# Substitutions in a nanobody against a helix-turn-helix protein

The starting design is a 114-residue nanobody with no well-defined position on its target, a helix-turn-helix domain-containing protein from Burkholderiales. All structures and outcomes here are computed predictions, untested by experiment.

Target sequence: MFDYLSCSTTRSRIVTKEQIINMKIGKVIARKRKIAGYTQEEVAEHLGIGSEAYSRIERGLISPGILKLYELADLFKCGVESFLIEGSRRSSDQAEYISQMIAKNSVVDRQLIIALVEKLSRHLLRKGSKAQKETDDSFMV

Starting nanobody: QVQLVESGGGLVQAEGSLRLSCLVSGDVEDDDILGWYRQAPGKQREFVARIGGFGIIKYADSVRGRFTISKDNSKKTLYLQMGSLQPEDTAVYYCRLEDNGRYWGQGTQVTVSS

Here is the predicted structure of the unmutated complex.
């Protein structure tokens, strides 16, 4: 008698698009913080908020405001746009992220990175056709 | 859940050396920031050193040049190499996961005799 009248409980567990976006941004924020060498407590102090409130931003439970994103970008010495593009599934955003990553590398090192990306991409495409080989016992027959 | 277990404490003469270890288990990533703190009797717990996954290291001024923090991600172990020890270094030394901030080890006693 009690289960279908509590459909709201099931709906409260649905992850919204906003929560997914906040989790991706929060993960990038956490990565940038760790690269910069700050603790969560230090960043929270810089932003003028509590440590738990900051932790919720990194876990994607609350959205940072645009002003906080600019403060974080300044603190982490990165562009504010990087919080939005680094977790994107769009190939164009992933390409932009790679471009920003390698811009600091020498020409020789960038050429090496590009060669490795090409080889890996070709390998992964070929791996899809190797699904037949995962049935080892029929490999020779 | 995270567990931190310190070891390597003991009694040592002034100017001596000691290496502390902290075994880290549970939901901890290689790039998480780990640190050492210490508490002398009757004093507040104070920062000693921390290390991040990207090799960024910070030391308290009182230990700079004498202590070296390091970690081995394959062994999930944080280290503190303590050199030129003085009686004022006597304290219980704690390992801490700096991310989240709620995980501490139980501590290991270091006693430096004059």
């Amino acid at each position: 008698m009690f289960d279908y009248l509590s459909c709201s409980t099931t709906r409260s567990r649905i992850v919204t698009k906003e929560q997914i976006i906040n989790m991706k941004i929060g993960k990038v924020i956490a990565r940038k913080r760790k690269i910069a060498g700050y603790t969560q407590e230090e960043v929270a102090e810089h932003l003028g908020i509590g440590s738990e409130a900051y932790s919720r931003i990194e876990r994607g439970l609350i959205s940072p405001g645009i002003l906080k994103l600019y403060e974080l970008a300044d603190l982490f010495k990165c562009g504010v746009e990087s919080f939005l593009i680094e977790g994107s599934r769009r190939s164009s955003d992933q390409a932009e992220y790679i471009s920003q990553m390698i811009a600091k590398n020498s020409v020789v090192d960038r050429q090496l990175i590009i060669a490795l990306v090409e080889k890996l991409s070709r390998h992964l495409l070929r791996k899809g056709s190797k699904a037949q080989k995962e049935t080892d016992d029929s490999f020779m027959v | 859940q995270v567990q931190l277990v310190e070891s390597g404490g003991g009694l040592v003469q002034a100017e001596g050396s000691l290496r502390l270890s902290c075994l880290v288990s549970g939901d901890v990533e290689d790039d998480d920031i780990l640190g050492w703190y210490r508490q002398a009797p009757g004093k507040q717990r104070e920062f000693v050193a921390r290390i991040g996954g990207f090799g960024i290291i910070k030391y308290a001024d009182s230990v700079r040049g004498r202590f070296t923090i390091s970690k081995d991600n394959s062994k999930k172990t944080l280290y503190l190499q303590m050199g030129s020890l003085q009686p004022e270094d006597t304290a219980v030394y704690y390992c801490r996961l700096e991310d989240n901030g709620r995980y501490w080890g139980q501590g290991t006693q270091v006693t430096v005799s004059s």

Numbering runs sequentially along each chain, without an antibody numbering scheme. Every substitution is in the nanobody, and each mutant is compared with the template, the best design up to that point.

1. Is changing aspartate 32 to glutamine and lysine 58 to histidine bad news for predicted binding? Yes, it is. The substitutions remove a negative charge from CDR1 and a firm positive charge from CDR2. Neither design has a reliable pose, so contacts cannot explain the drop.

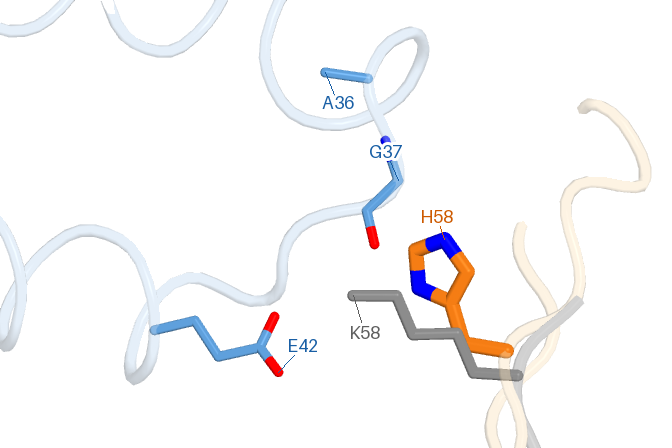
Lysine 58 to histidine is shown with target Ala36, Gly37 and Glu42, with the old side chain gray, the new one orange and target residues blue. Throughout, dashed lines are the polar contacts of just the one model drawn; the description keeps to bonds found in a majority of the models.

2. What happens to predicted affinity with aspartate 32 to serine and isoleucine 33 to methionine? It falls. CDR1 trades an acid for a small hydroxyl and a branched side chain for a flexible one, and the nanobody still finds no definite site.

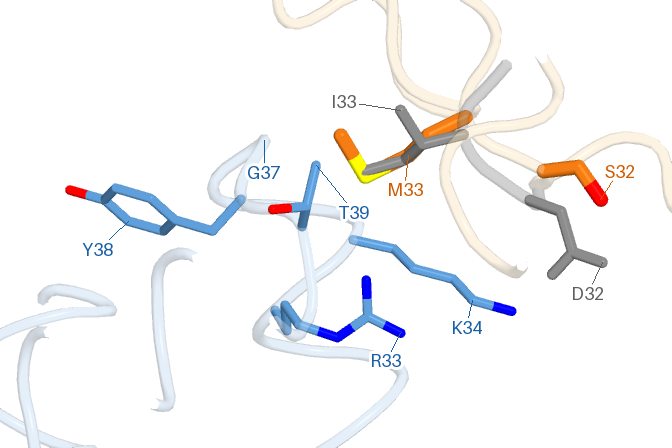
Aspartate 32 to serine and isoleucine 33 to methionine are shown with target Lys34, Gly37, Tyr38 and Thr39.

3. Will aspartate 32 to asparagine let the nanobody engage the target more strongly? No, less strongly, the prediction says. Asparagine keeps the shape but drops the charge, which suggests that the charge is useful, though there is no dependable pose to show why.

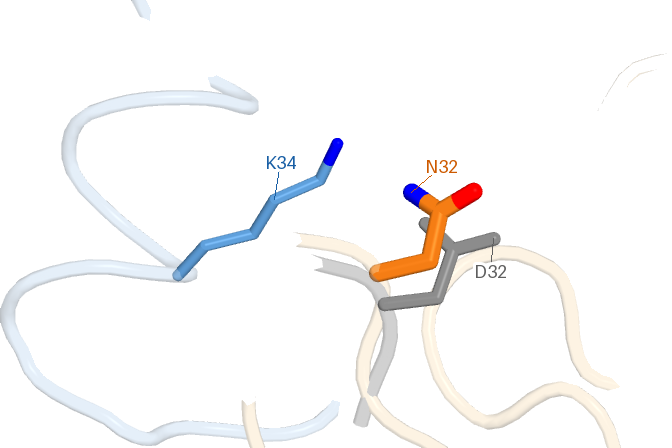
Aspartate 32 to asparagine is shown with target Lys34.

4. Would aspartate 31 to alanine with phenylalanine 54 to tyrosine be a gain or a loss for binding? A predicted loss. CDR1 gives up an acid and a CDR2 ring gains a hydroxyl. Placement stays uncertain, and the two effects cannot be separated. The starting design remains the template.

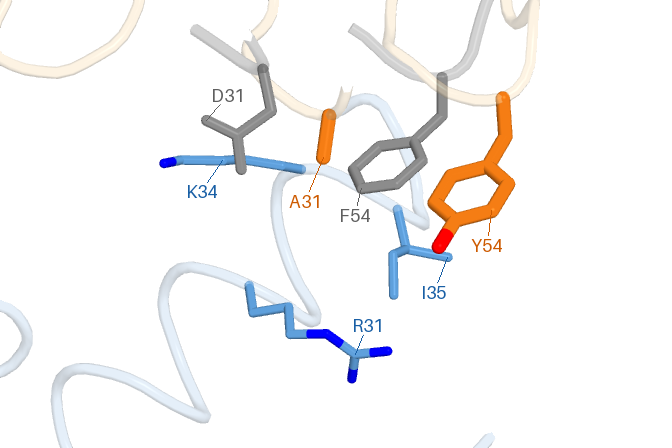
Aspartate 31 to alanine and phenylalanine 54 to tyrosine are shown with target Arg31, Lys34 and Ile35.

5. Following isoleucine 33 to phenylalanine, how does the mutant compare with the template? It is predicted to bind far better. The nanobody now takes a definite pose, with Phe33 of CDR1 lying against the target's Gly37, Tyr38 and Thr39 loop. Glycine leaves the backbone exposed, and a flat ring probably covers it better than branched isoleucine can. This mutant becomes the template.

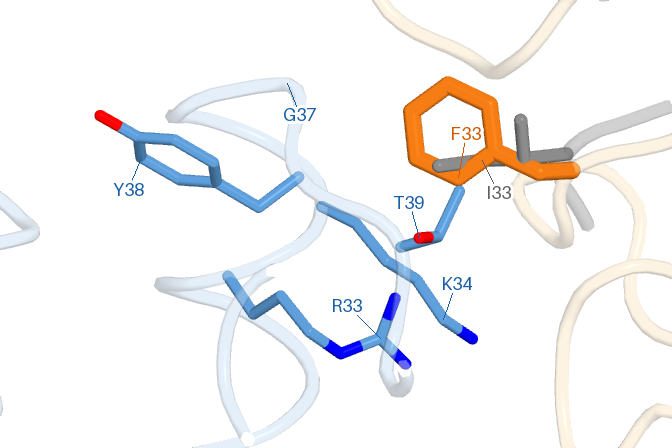
Isoleucine 33 to phenylalanine is shown with target Gly37, Tyr38 and Thr39.

6. Does changing aspartate 31 to tryptophan and asparagine 100 to tyrosine spell trouble for predicted binding? Yes, serious trouble. In the template, Asp31 rests against target Lys34 and forms a salt bridge with it, while Asn100 in CDR3 hydrogen-bonds to target Gln40 and Ser55. With bulky rings at both polar positions the pose dissolves, and either could be responsible.

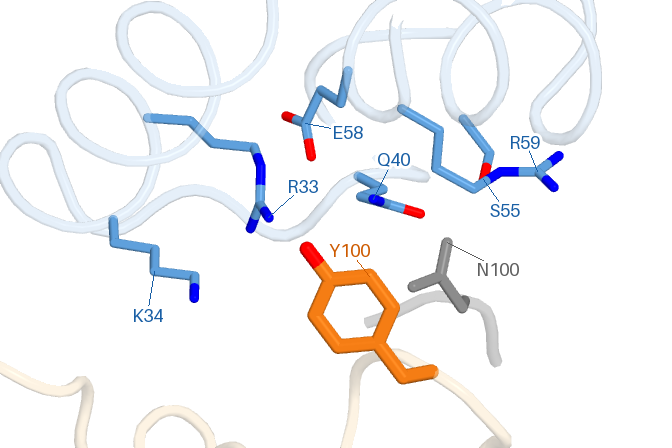
Asparagine 100 to tyrosine is shown with target Gln40, Ser55 and Arg59.

7. How does predicted affinity respond to aspartate 32 to glutamate plus lysine 58 to isoleucine? It falls sharply, and the pose becomes uncertain. Asp32 forms a salt bridge with target Lys34 in the template, whereas Lys58 only grazes target Glu42. The longer acid may fit poorly, or the lysine's charge may matter more than its light contact suggests.

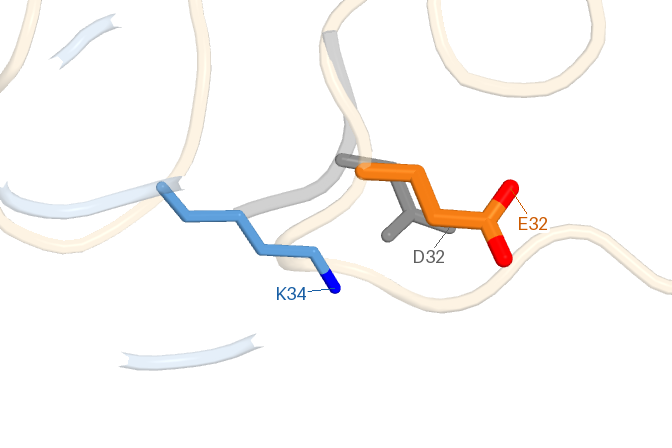
Aspartate 32 to glutamate is shown with target Lys34.

8. Will glutamate 29 to tyrosine and phenylalanine 33 to isoleucine give a stronger modelled grip? No, a much weaker one, with no settled pose. Glu29 only brushes target Lys34, but Phe33 covers the target loop. Undoing the substitution from mutant 5 is probably enough to explain the result.

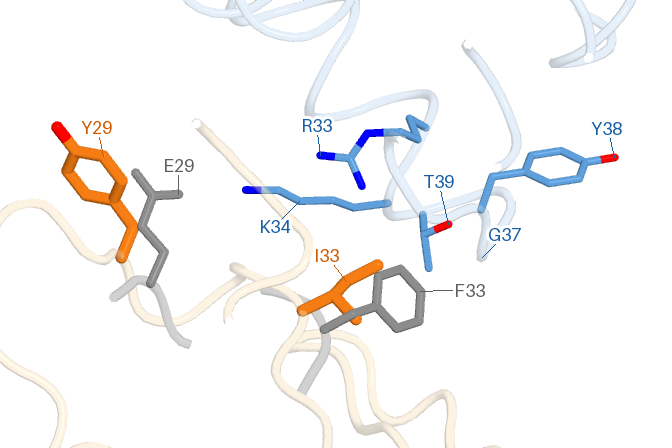
Glutamate 29 to tyrosine and phenylalanine 33 to isoleucine are shown with target Lys34, Gly37, Tyr38 and Thr39.

9. Is phenylalanine 33 to isoleucine with isoleucine 57 to threonine a gain or a loss? A large loss in predicted binding. Ile57 in CDR2 has no lasting contact with the target, so the missing ring at 33 is the likelier reason that the nanobody loses its place.

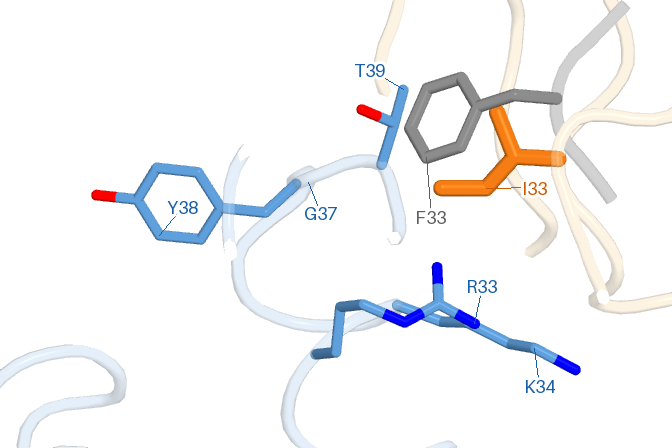
Phenylalanine 33 to isoleucine is shown with target Gly37, Tyr38 and Thr39.

10. After phenylalanine 54 to aspartate and aspartate 99 to tyrosine, how does binding compare with the template's? It is predicted to be far worse. Phe54 lies against target Lys34 and Ile35, and Asp99 in CDR3 forms a salt bridge with target Arg33. The mutant puts a charge at the nonpolar contact and a ring at the charged one, and no clear pose survives.

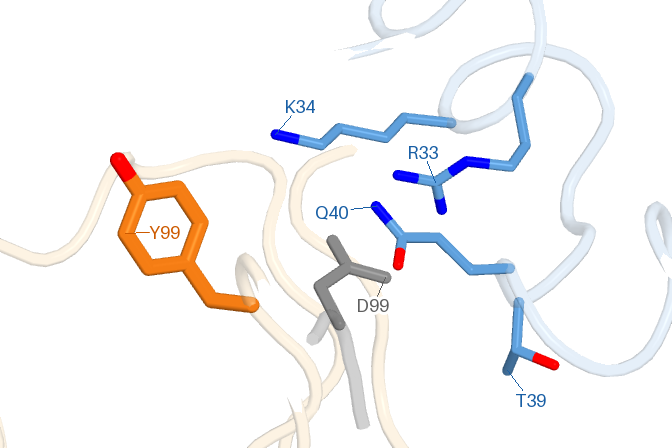
Aspartate 99 to tyrosine is shown with target Arg33 and Gln40, with the mutant laid onto the template's pose.

11. Is aspartate 99 to phenylalanine, on its own, bad news for predicted binding? Yes, very bad news. Phenylalanine cannot form the salt bridge with target Arg33, and this single substitution unsettles the pose. The position appears to need an acid, or to lack room for a ring.

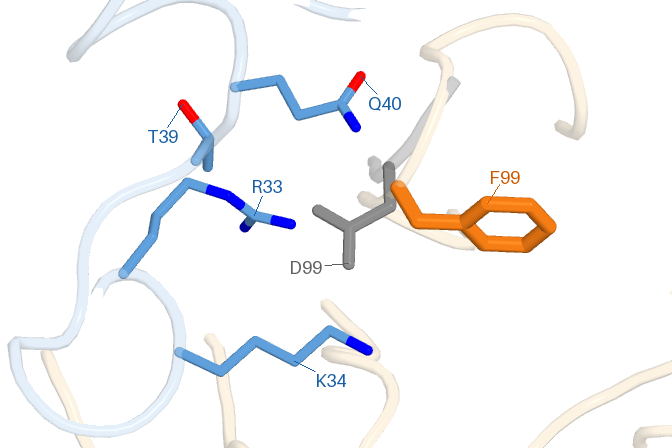
Aspartate 99 to phenylalanine is shown with target Arg33 and Gln40.

12. What do aspartate 31 to serine and arginine 50 to tyrosine do to predicted affinity? It drops steeply. Arg50 in CDR2 leans on target Thr39 and pairs with target Glu42, while Asp31 pairs with target Lys34. Neutral replacements can make neither salt bridge, which may be why the mutant has no reliable placement.

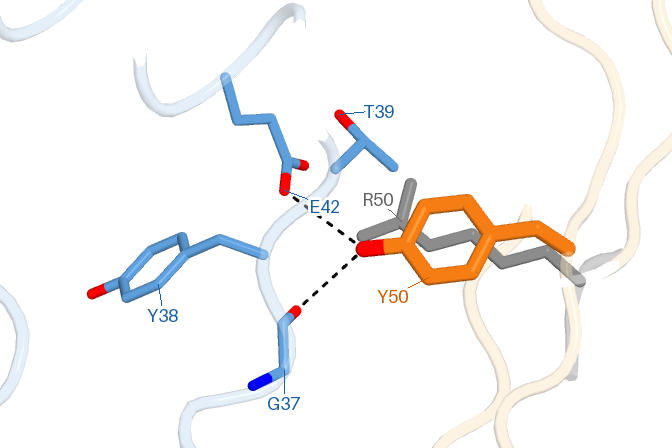
Arginine 50 to tyrosine is shown with target Thr39 and Glu42.

13. Will phenylalanine 33 to isoleucine and asparagine 100 to aspartate tighten the modelled binding? No, it weakens greatly and the pose is lost. The mutant removes the ring from the target loop and puts a charge where Asn100 bonds to target Gln40 and Ser55. Losing the ring could account for it all, so little is learned about Asp100. Mutant 5 remains the template.

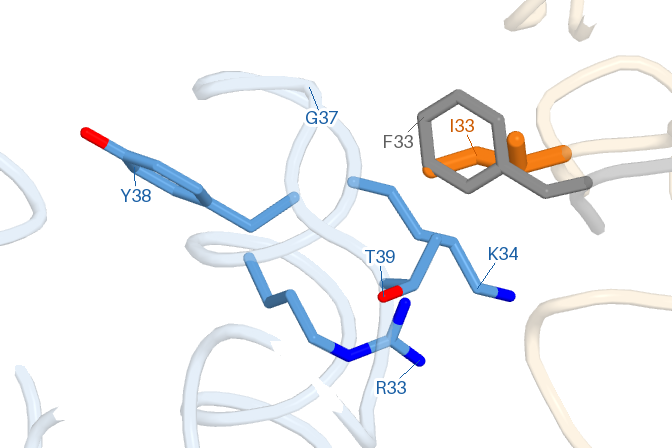
Phenylalanine 33 to isoleucine is shown with target Gly37, Tyr38 and Thr39.

14. Would phenylalanine 54 to tyrosine with isoleucine 56 to histidine be a gain or a loss for binding? A predicted gain. Tyr54 keeps the packing against target Lys34 and Ile35. Where Ile56 touches only target Gly37, His56 also meets Ala36 and hydrogen-bonds to the backbone of Ile35. A polar ring plausibly suits this helix end, where backbone groups are exposed, but neither substitution is tested alone. Both pass into the new template.

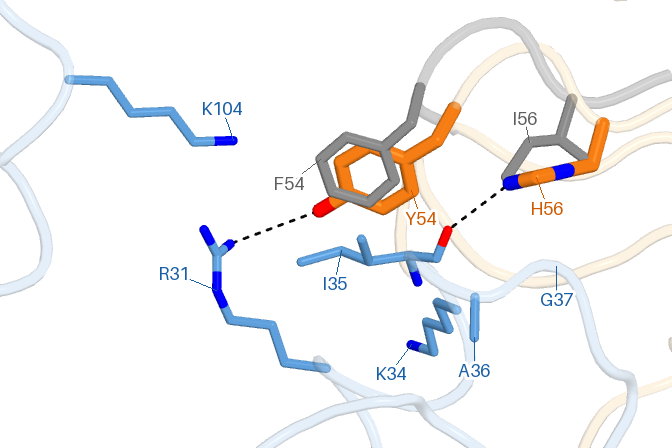
Phenylalanine 54 to tyrosine and isoleucine 56 to histidine are shown with target Lys34, Ile35, Ala36 and Gly37.

15. Following glutamate 98 to leucine and aspartate 99 to glutamate, how does the mutant compare with the template? It is expected to bind better. Glu98 packs against target Thr39 but sits near the like-charged target Glu41, and Leu98 removes that repulsion while only skimming target Thr39 and Gln40. Glu99 keeps the salt bridge to target Arg33, though it gives up packing on Gln40 and approaches the target's negative Glu58. Nearby, Asn100 picks up a hydrogen bond to target Gln40 and packing against Arg59. Any of these shifts may contribute, and both substitutions are kept.

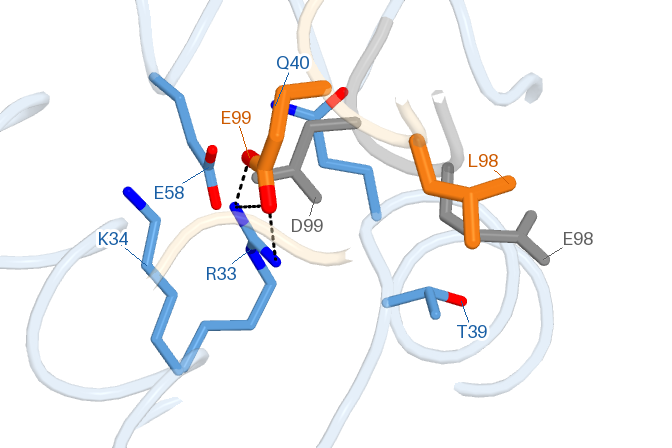
Glutamate 98 to leucine and aspartate 99 to glutamate are shown with target Arg33, Thr39, Gln40 and Glu58.

Mutant 15 is the best design overall, with a well-defined modelled interface and far better predicted binding than the start. It carries Phe33, Tyr54, His56, Leu98 and Glu99.

Final nanobody: QVQLVESGGGLVQAEGSLRLSCLVSGDVEDDDFLGWYRQAPGKQREFVARIGGYGHIKYADSVRGRFTISKDNSKKTLYLQMGSLQPEDTAVYYCRLLENGRYWGQGTQVTVSS

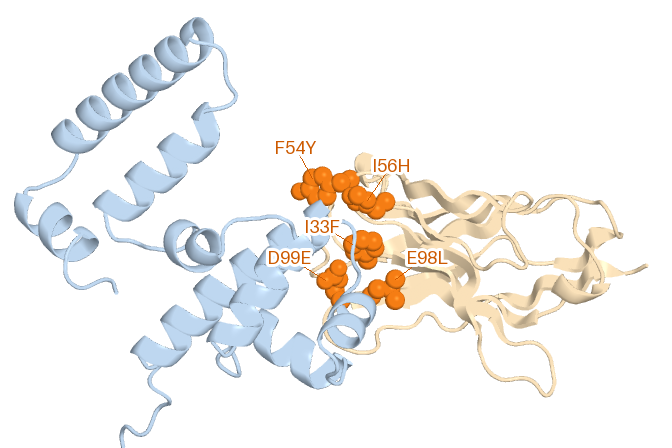
The final complex is shown with the target pale blue, the nanobody pale orange and the side chains that differ from the start as orange spheres.

What does this target want from a binder? The predictions favor covering its Gly37 to Thr39 loop and matching the charges on the flanking helices. The clearest evidence is for phenylalanine at nanobody position 33, on that loop, and an acid at 99, facing target Arg33.

Support for the other positions comes mostly from paired substitutions and the final model. Aspartates at 31 and 32 pair with target Lys34. Arg50 and Lys58 pair with target Glu42, and Arg50 also bonds to the backbone of target Gly37. An aromatic ring at 54 covers target Lys34 and Ile35, histidine at 56 reaches the Ile35 backbone, and asparagine at 100 bonds to target Gln40 and Ser55.

The predictions argue against isoleucine at 33, rings at 99 and neutralizing the salt-bridging residues. More tentatively, they disfavor an acid at 98, beside target Glu41.